# Fitting a minibinder to ATP synthase subunit delta

How can a small protein cover a hydrophobic patch while accommodating the charges around it? This site on ATP synthase subunit delta from Lewinellaceae sets leucines and tyrosines among acidic and basic side chains, all displayed on helices.

Target sequence: MTNSRVASRYAQSLIELAQERNQLEEIKADVDTLLAMGKNREFALLLRSPVVPPSKKQAILTQLLEKAKADKLTRLYVKLLIDKGRETDMLGILREFHEQYKRLKHISTVTLTSAAPLSAATLEIIKQQLVSAGMTEDSIELHTQIDTSLIGGFILEFDGKVYDASVAHKLKNMQDELRKPNLYQNQLAS

Starting binder, 86 residues: GPGEEAARKERDTQQAFAIAERLIRAHVEREGRRQGMSPEEIQDLVEDISVKVELRIIVAANEGKDVDEALVAQFLADVVAIMAAQ

Predicted structure:
Amino acid sequence: MTNSRVASRYAQSLIELAQERNQLEEIKADVDTLLAMGKNREFALLLRSPVVPPSKKQAILTQLLEKAKADKLTRLYVKLLIDKGRETDMLGILREFHEQYKRLKHISTVTLTSAAPLSAATLEIIKQQLVSAGMTEDSIELHTQIDTSLIGGFILEFDGKVYDASVAHKLKNMQDELRKPNLYQNQLAS
Amino acid sequence: GPGEEAARKERDTQQAFAIAERLIRAHVEREGRRQGMSPEEIQDLVEDISVKVELRIIVAANEGKDVDEALVAQFLADVVAIMAAQ
């Protein structure tokens, strides 16, 4: 398990220097590429291997990053991680970078659950409504999922809150309104 | 040749890391005594500063700069100033 303090420390150092150099978006794209590579089992095993020498890890990662056309700062950062013996924590560090980036950019993460897939156009309308209503930050990272037990409508989850705009919720809310004062929490607080 | 230059840059970078470790620890231990910091707090601060200074060292070396003790001291001062402004 990557120590969360270690992950935060290393992620913060990269964000700060990338901001200073006006390269934050380029570095963020490289971090996303590395996180995608981390879904490959062989890549993840290479990072954590106690038997592959650091020089060999460096050579392999240099080739992969060059092929991905990663920025030079990203390549130097990976070298620093290997030099410090932190490559085993790399994916945890990069995930923490992603979280710190989202906080810096005021991006709200929203999970939408619906009975059936919604069109891209409908999803964009929902995102715009959330932003316009002031319910979320100015940008949204949307994750969708399906729950066929919903009659219709959708459920939104973000920032620890649940908006239940499902048809099932509306029927239940109407039936239970007098019996559950202030206990019916499937609506947004604001 | 190019191989010898790369090996020299790596050696110079490692020497700069050693300089940074010494300067950072001296700074943080002096500040820790003034502030009454625990040994754990001191070690955390050393690590926070070290990562930031070392990344700057690597970048500067790659840009062809001569990373001597004066430049490492400048990086330390810059990092400390940024952290203090936060």

All structures and binding effects here are model predictions, and experiments might show something different. Every mutation is in the binder, and each variant is compared with the baseline, the best design so far.

## Variant 1: p.Glu54Arg

Problem: What does reversing this charge in helix 2 do?

Solution: The calculation is indifferent, and the baseline stands. Glu54 forms a salt bridge with target Lys84, whereas arginine puts a like charge beside it. The bridge therefore seems to contribute little.

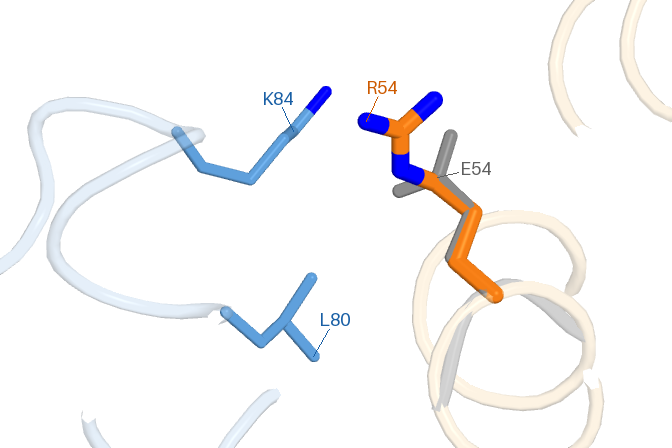
p.Glu54Arg near target Leu80 and Lys84, with the old side chain gray, the new one orange and target residues blue. These views use one predicted model apiece and draw its polar contacts as dashes; a bond that most other predictions lack is treated as absent in the text.

## Variant 2: p.Asp48Asn/p.Val51Pro

Problem: How do an amide and a proline fare together in helix 2?

Solution: The pair is favored by the calculation and carried forward. Position 48 trades salt bridges with target Arg5 and Arg9 for packing against Arg9. Pro51, like valine, meets target Arg9 and Tyr10. Proline often strains helices but appears tolerated here; neither mutation can be credited alone.

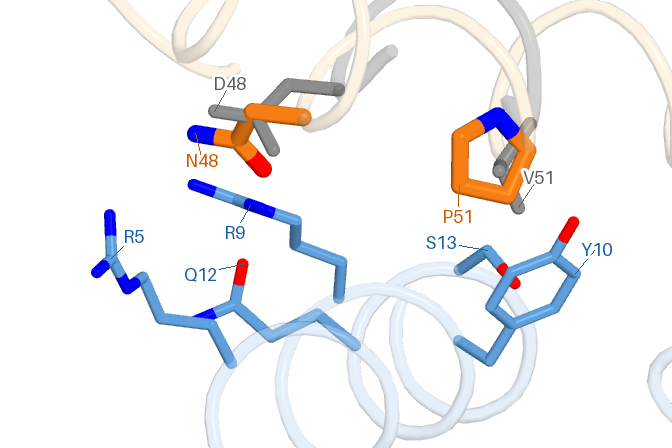
p.Asp48Asn/p.Val51Pro with target Arg5, Arg9 and Tyr10.

## Variant 3: p.Phe17Tyr

Problem: What follows from adding a hydroxyl to this helix 1 ring?

Solution: The calculation favors tyrosine, which joins the baseline. The ring still rests against target Leu80 and now also contacts and hydrogen-bonds to Asp83. A polar-tipped ring plausibly suits this border between hydrophobic and charged surface.

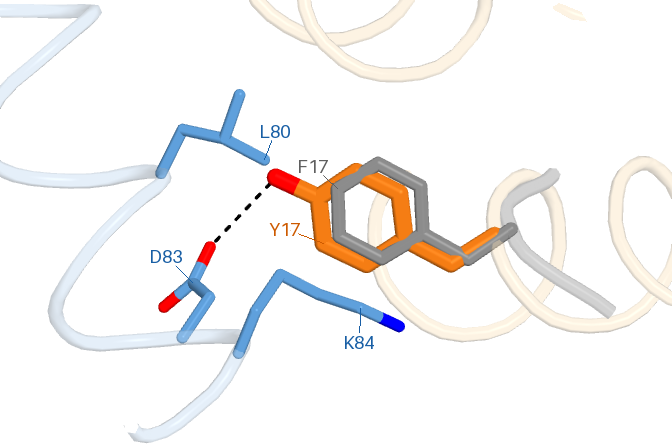
p.Phe17Tyr beside target Leu80, Asp83 and Lys84.

## Variant 4: p.Glu54Asn

Problem: What if position 54 becomes shorter and neutral?

Solution: Asparagine is favored and kept. It retains contact with target Leu80 but gives up the packing and salt bridge with Lys84. Since glutamate and arginine fare alike, a long, charged side chain of either sign may be costly beside that leucine.

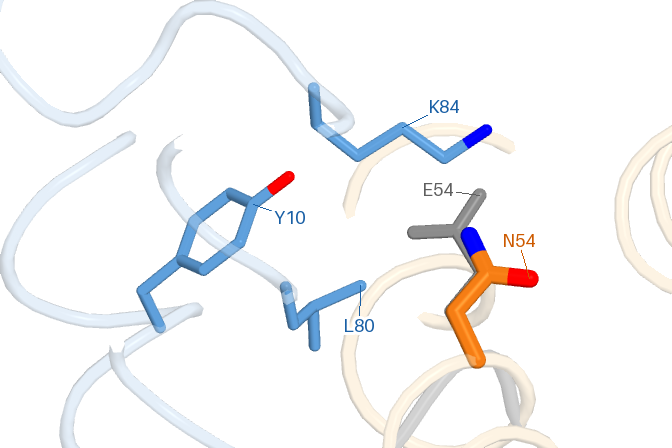
p.Glu54Asn with target Tyr10, Leu80 and Lys84.

## Variant 5: p.Ile58Val

Problem: Does trimming a carbon from this helix 2 residue matter?

Solution: The calculation shows no preference, so Ile58 stays. Valine loses target Lys79 but still reaches Leu76 and Leu80, which may be the more important partners.

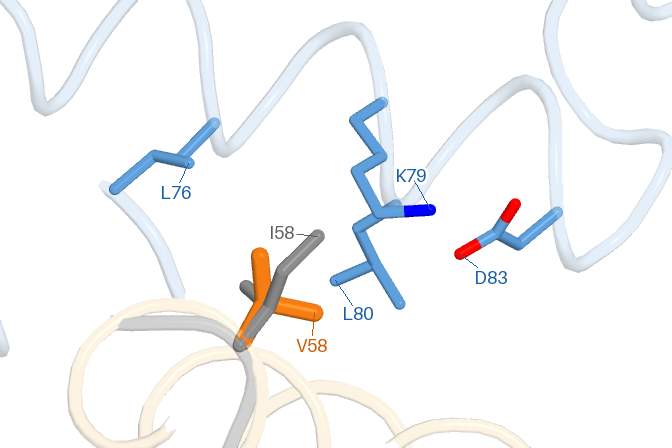
p.Ile58Val among target Leu76, Lys79 and Leu80.

## Variant 6: p.Asp44Glu/p.Leu55Phe

Problem: How does helix 2 fare with a longer acid and an aromatic ring?

Solution: The result is about even, and neither is adopted. Glu44 preserves the salt bridges to target Arg5 and Arg9 but loses a backbone hydrogen bond to Arg9. Phe55 keeps leucine's contacts with target Leu14, Leu17, Tyr77 and Leu80, adding Leu73 and Leu76. The mutations could each be neutral or could cancel.

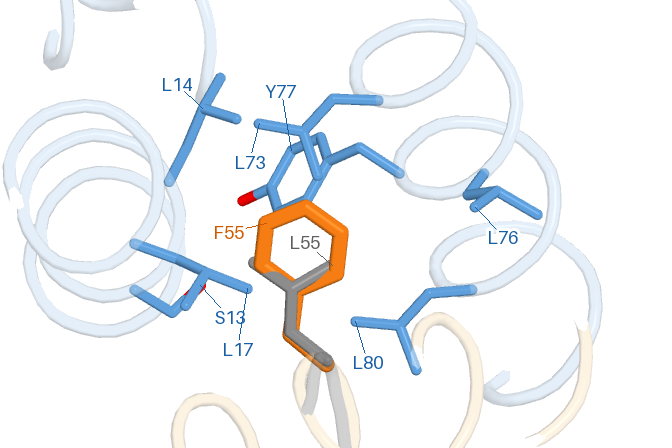
p.Leu55Phe amid target Leu14, Leu17, Leu73, Leu76, Tyr77 and Leu80.

## Variant 7: p.Arg56His

Problem: What happens when histidine replaces this helix 2 arginine?

Solution: It is neither favored nor disfavored, and Arg56 remains. Arginine lies against target Leu17 and pairs with Glu20, while histidine only grazes them. These interactions appear dispensable.

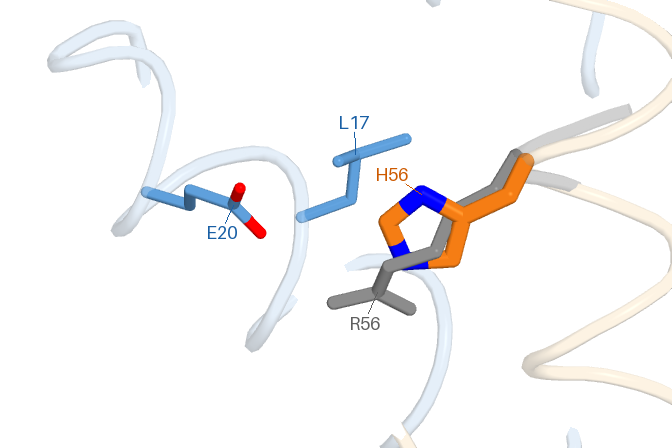
p.Arg56His facing target Leu17 and Glu20.

## Variant 8: p.Gln86Asp

Problem: What does an acidic side chain do at the binder's C-terminus?

Solution: The prediction hardly moves, leaving Gln86 in place. A hydrogen bond to target Glu16 gives way to neighboring negative charges. A mobile, hydrated chain end may soften the repulsion.

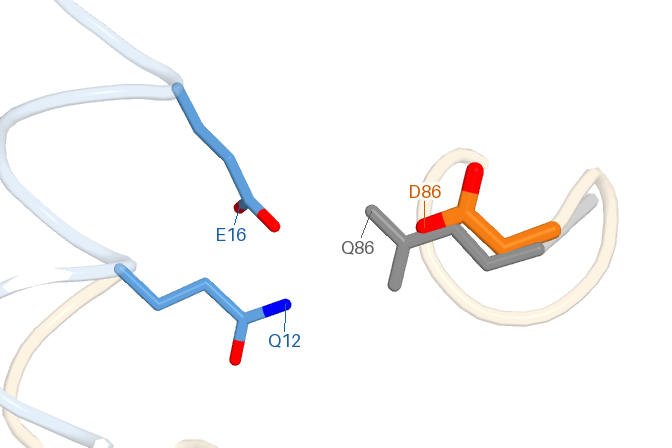
p.Gln86Asp near target Gln12 and Glu16.

## Variant 9: p.Val59Arg

Problem: How does a long, basic side chain fare at this helix 2 position?

Solution: The calculation strongly disfavors it, so Val59 stays. Both residues touch target Leu76, but arginine also brings its charge against target Arg21. Binder Glu63 loses its salt bridge to that residue, and binder Arg56 loses its packing with target Leu17. Repulsion and crowding are both plausible causes.

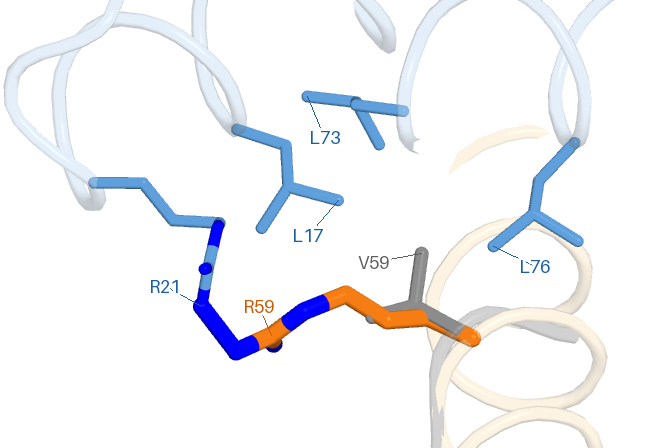
p.Val59Arg with target Leu17, Arg21, Leu73 and Leu76.

## Variant 10: p.Ala16Gly

Problem: What comes of removing this methyl group from helix 1?

Solution: Glycine is favored by the calculation and enters the baseline. Neither residue makes lasting contact with the target. Elsewhere, binder Lys52 loses its salt bridge to target Glu16, and binder Asn54 loosens from target Leu80. The contacts do not explain the gain.

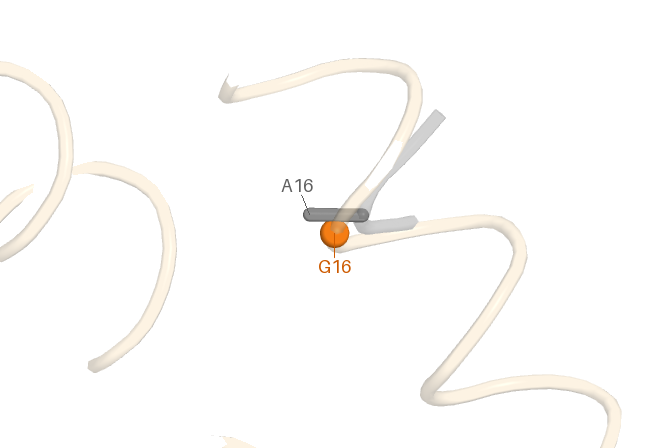
p.Ala16Gly, with no target residue close enough to draw.

## Variant 11: p.Asn54Ile/p.Val59Leu

Problem: What is the effect of more hydrocarbon at both helix 2 positions?

Solution: The pair is strongly disfavored and dropped. Ile54, like asparagine, only skims target Leu80 and Lys84, while Leu59 extends beyond target Leu76 to Leu17, Arg21 and Leu73. The binder shifts, and its Glu10 loses a salt bridge to target Lys79. Crowding at 59 would also fit the arginine result, although Ile54 may share the blame.

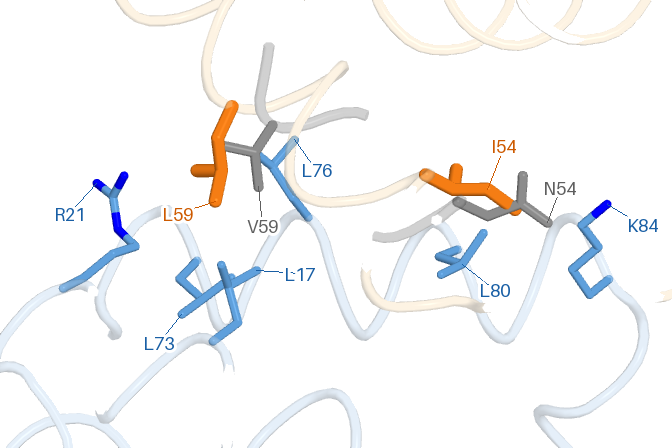
p.Asn54Ile/p.Val59Leu with target Leu17, Arg21, Leu76, Leu80 and Lys84.

## Variant 12: p.Lys52Arg/p.Gln86Asp

Problem: How does an arginine in helix 2 combine with the terminal aspartate?

Solution: They roughly tie with the baseline, which stands. Arg52 keeps lysine's contacts with target Gln12 and Ser13 and adds a salt bridge to Glu16. Asp86 replaces a hydrogen bond to that same glutamate with a like charge. As aspartate alone is neutral on an earlier baseline, the new bridge probably adds little.

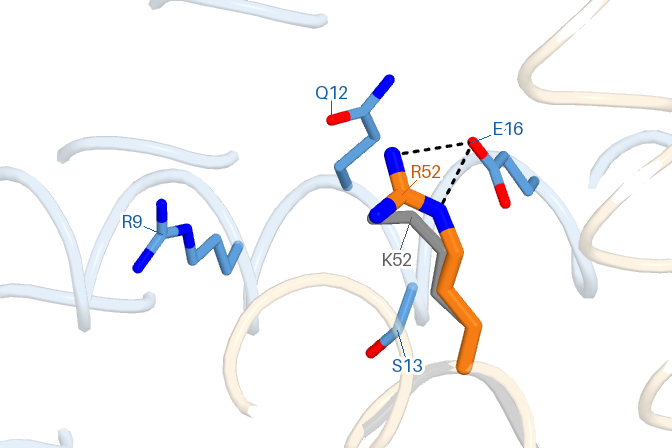
p.Lys52Arg beside target Gln12, Ser13 and Glu16.

## Variant 13: p.Asp44Trp

Problem: What if a large aromatic replaces this helix 2 acid?

Solution: Tryptophan is disfavored by the calculation, and Asp44 is retained. The salt bridges to target Arg5 and Arg9 vanish, and the ring scarcely reaches either. Negative charge seems useful here, consistent with the tolerated variant containing Glu44.

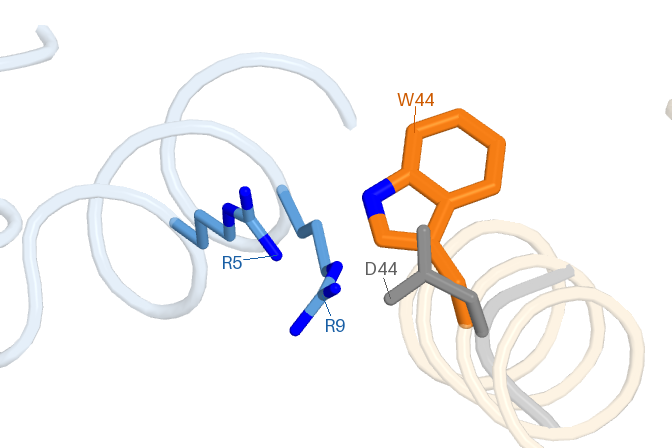
p.Asp44Trp near target Arg5 and Arg9.

## Variant 14: p.Pro51Phe

Problem: How does phenylalanine compare with the proline in helix 2?

Solution: The calculation disfavors it, so Pro51 stays. Proline sits against target Tyr10; phenylalanine also reaches Ser13, Tyr77, Leu80 and Leu81. However, binder Lys52 loses its hydrogen bond to target Gln12, and binder Leu55 parts from target Leu14. The bulky ring may unsettle its neighbors despite the added contacts.

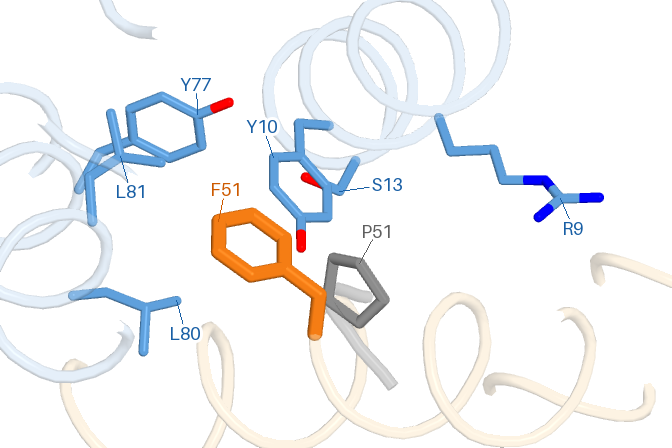
p.Pro51Phe among target Tyr10, Ser13, Tyr77, Leu80 and Leu81.

## Variant 15: p.Glu10Ile

Problem: Does making this helix 1 position hydrophobic matter?

Solution: Little changes in the calculation, and Glu10 remains. Glutamate pairs with target Lys79 but also lies near Asp83; isoleucine merely brushes Lys79. Losing an attraction and a repulsion together may balance out.

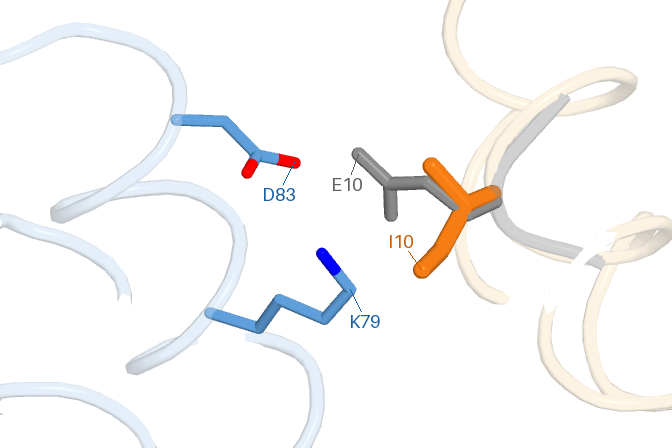
p.Glu10Ile with target Lys79 and Asp83.

## Variant 16: p.Arg56His

Problem: How does this histidine fare now that the baseline carries Gly16?

Solution: Again there is no clear preference, and Arg56 stays. Packing with target Leu17 and the salt bridge to Glu20 fade to glancing contact, supporting the inference that neither is essential.

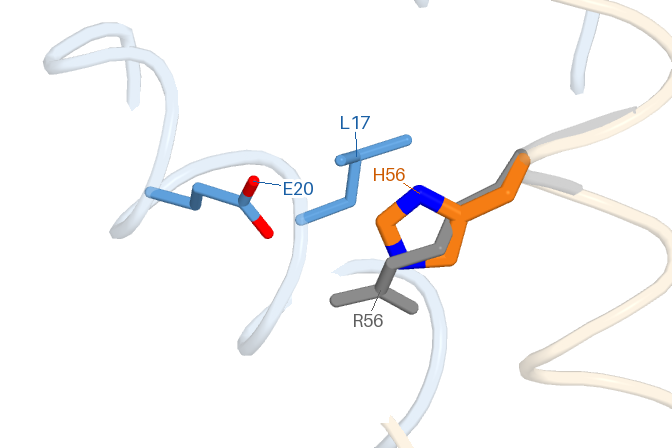
p.Arg56His beside target Leu17 and Glu20.

## Variant 17: p.Glu10Arg

Problem: What does reversing the charge at position 10 do?

Solution: The calculation rates it about equal, so the baseline holds. Arginine forfeits the bridge to target Lys79 and hardly engages Asp83. With acid, base and hydrocarbon faring alike, this position looks peripheral.

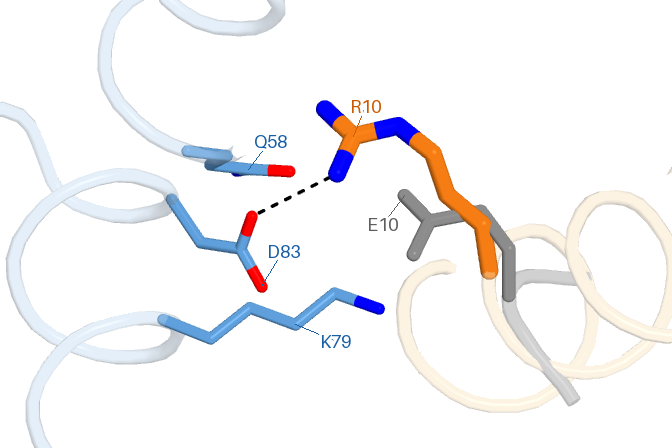
p.Glu10Arg near target Gln58, Lys79 and Asp83.

## The resulting design: p.Ala16Gly/p.Phe17Tyr/p.Asp48Asn/p.Val51Pro/p.Glu54Asn

Variant 10 is the best overall. The calculation strongly favors it over the start and predicts its interface with confidence.

Final sequence: GPGEEAARKERDTQQGYAIAERLIRAHVEREGRRQGMSPEEIQDLVENISPKVNLRIIVAANEGKDVDEALVAQFLADVVAIMAAQ

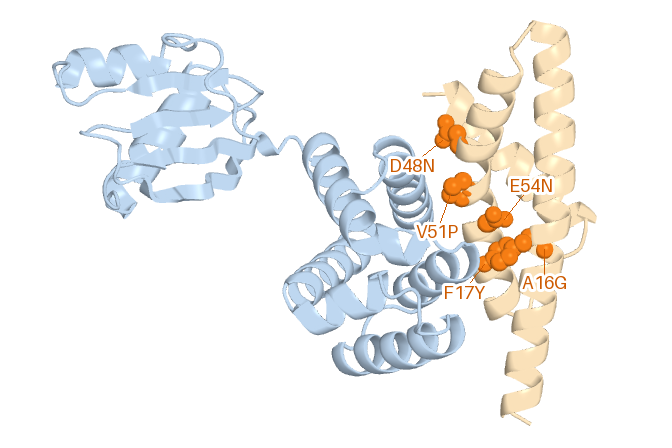
The final complex, with the target pale blue, the binder pale orange and side chains that differ from the start as orange spheres.

## What this target wants from a binder

Binder helix 2 carries most of the modelled interface, with Leu55, Ile58 and Val59 covering the target's leucine-rich patch. Around this core, the predictions favor an acid at 44 facing target Arg5 and Arg9, tyrosine at 17 spanning target Leu80 and Asp83, and neutral asparagine at 54. They also favor Asn48 and Pro51 as a pair and, for unclear reasons, Gly16.

The predictions favor keeping positions 51 and 59 compact. They argue against tryptophan at 44, phenylalanine at 51, and especially arginine at 59 or the Ile54/Leu59 combination. Binder positions 10, 52, 56 and 86 tolerate the mutations tried, so a salt bridge or hydrogen bond gained or lost there is expected to matter little for binding.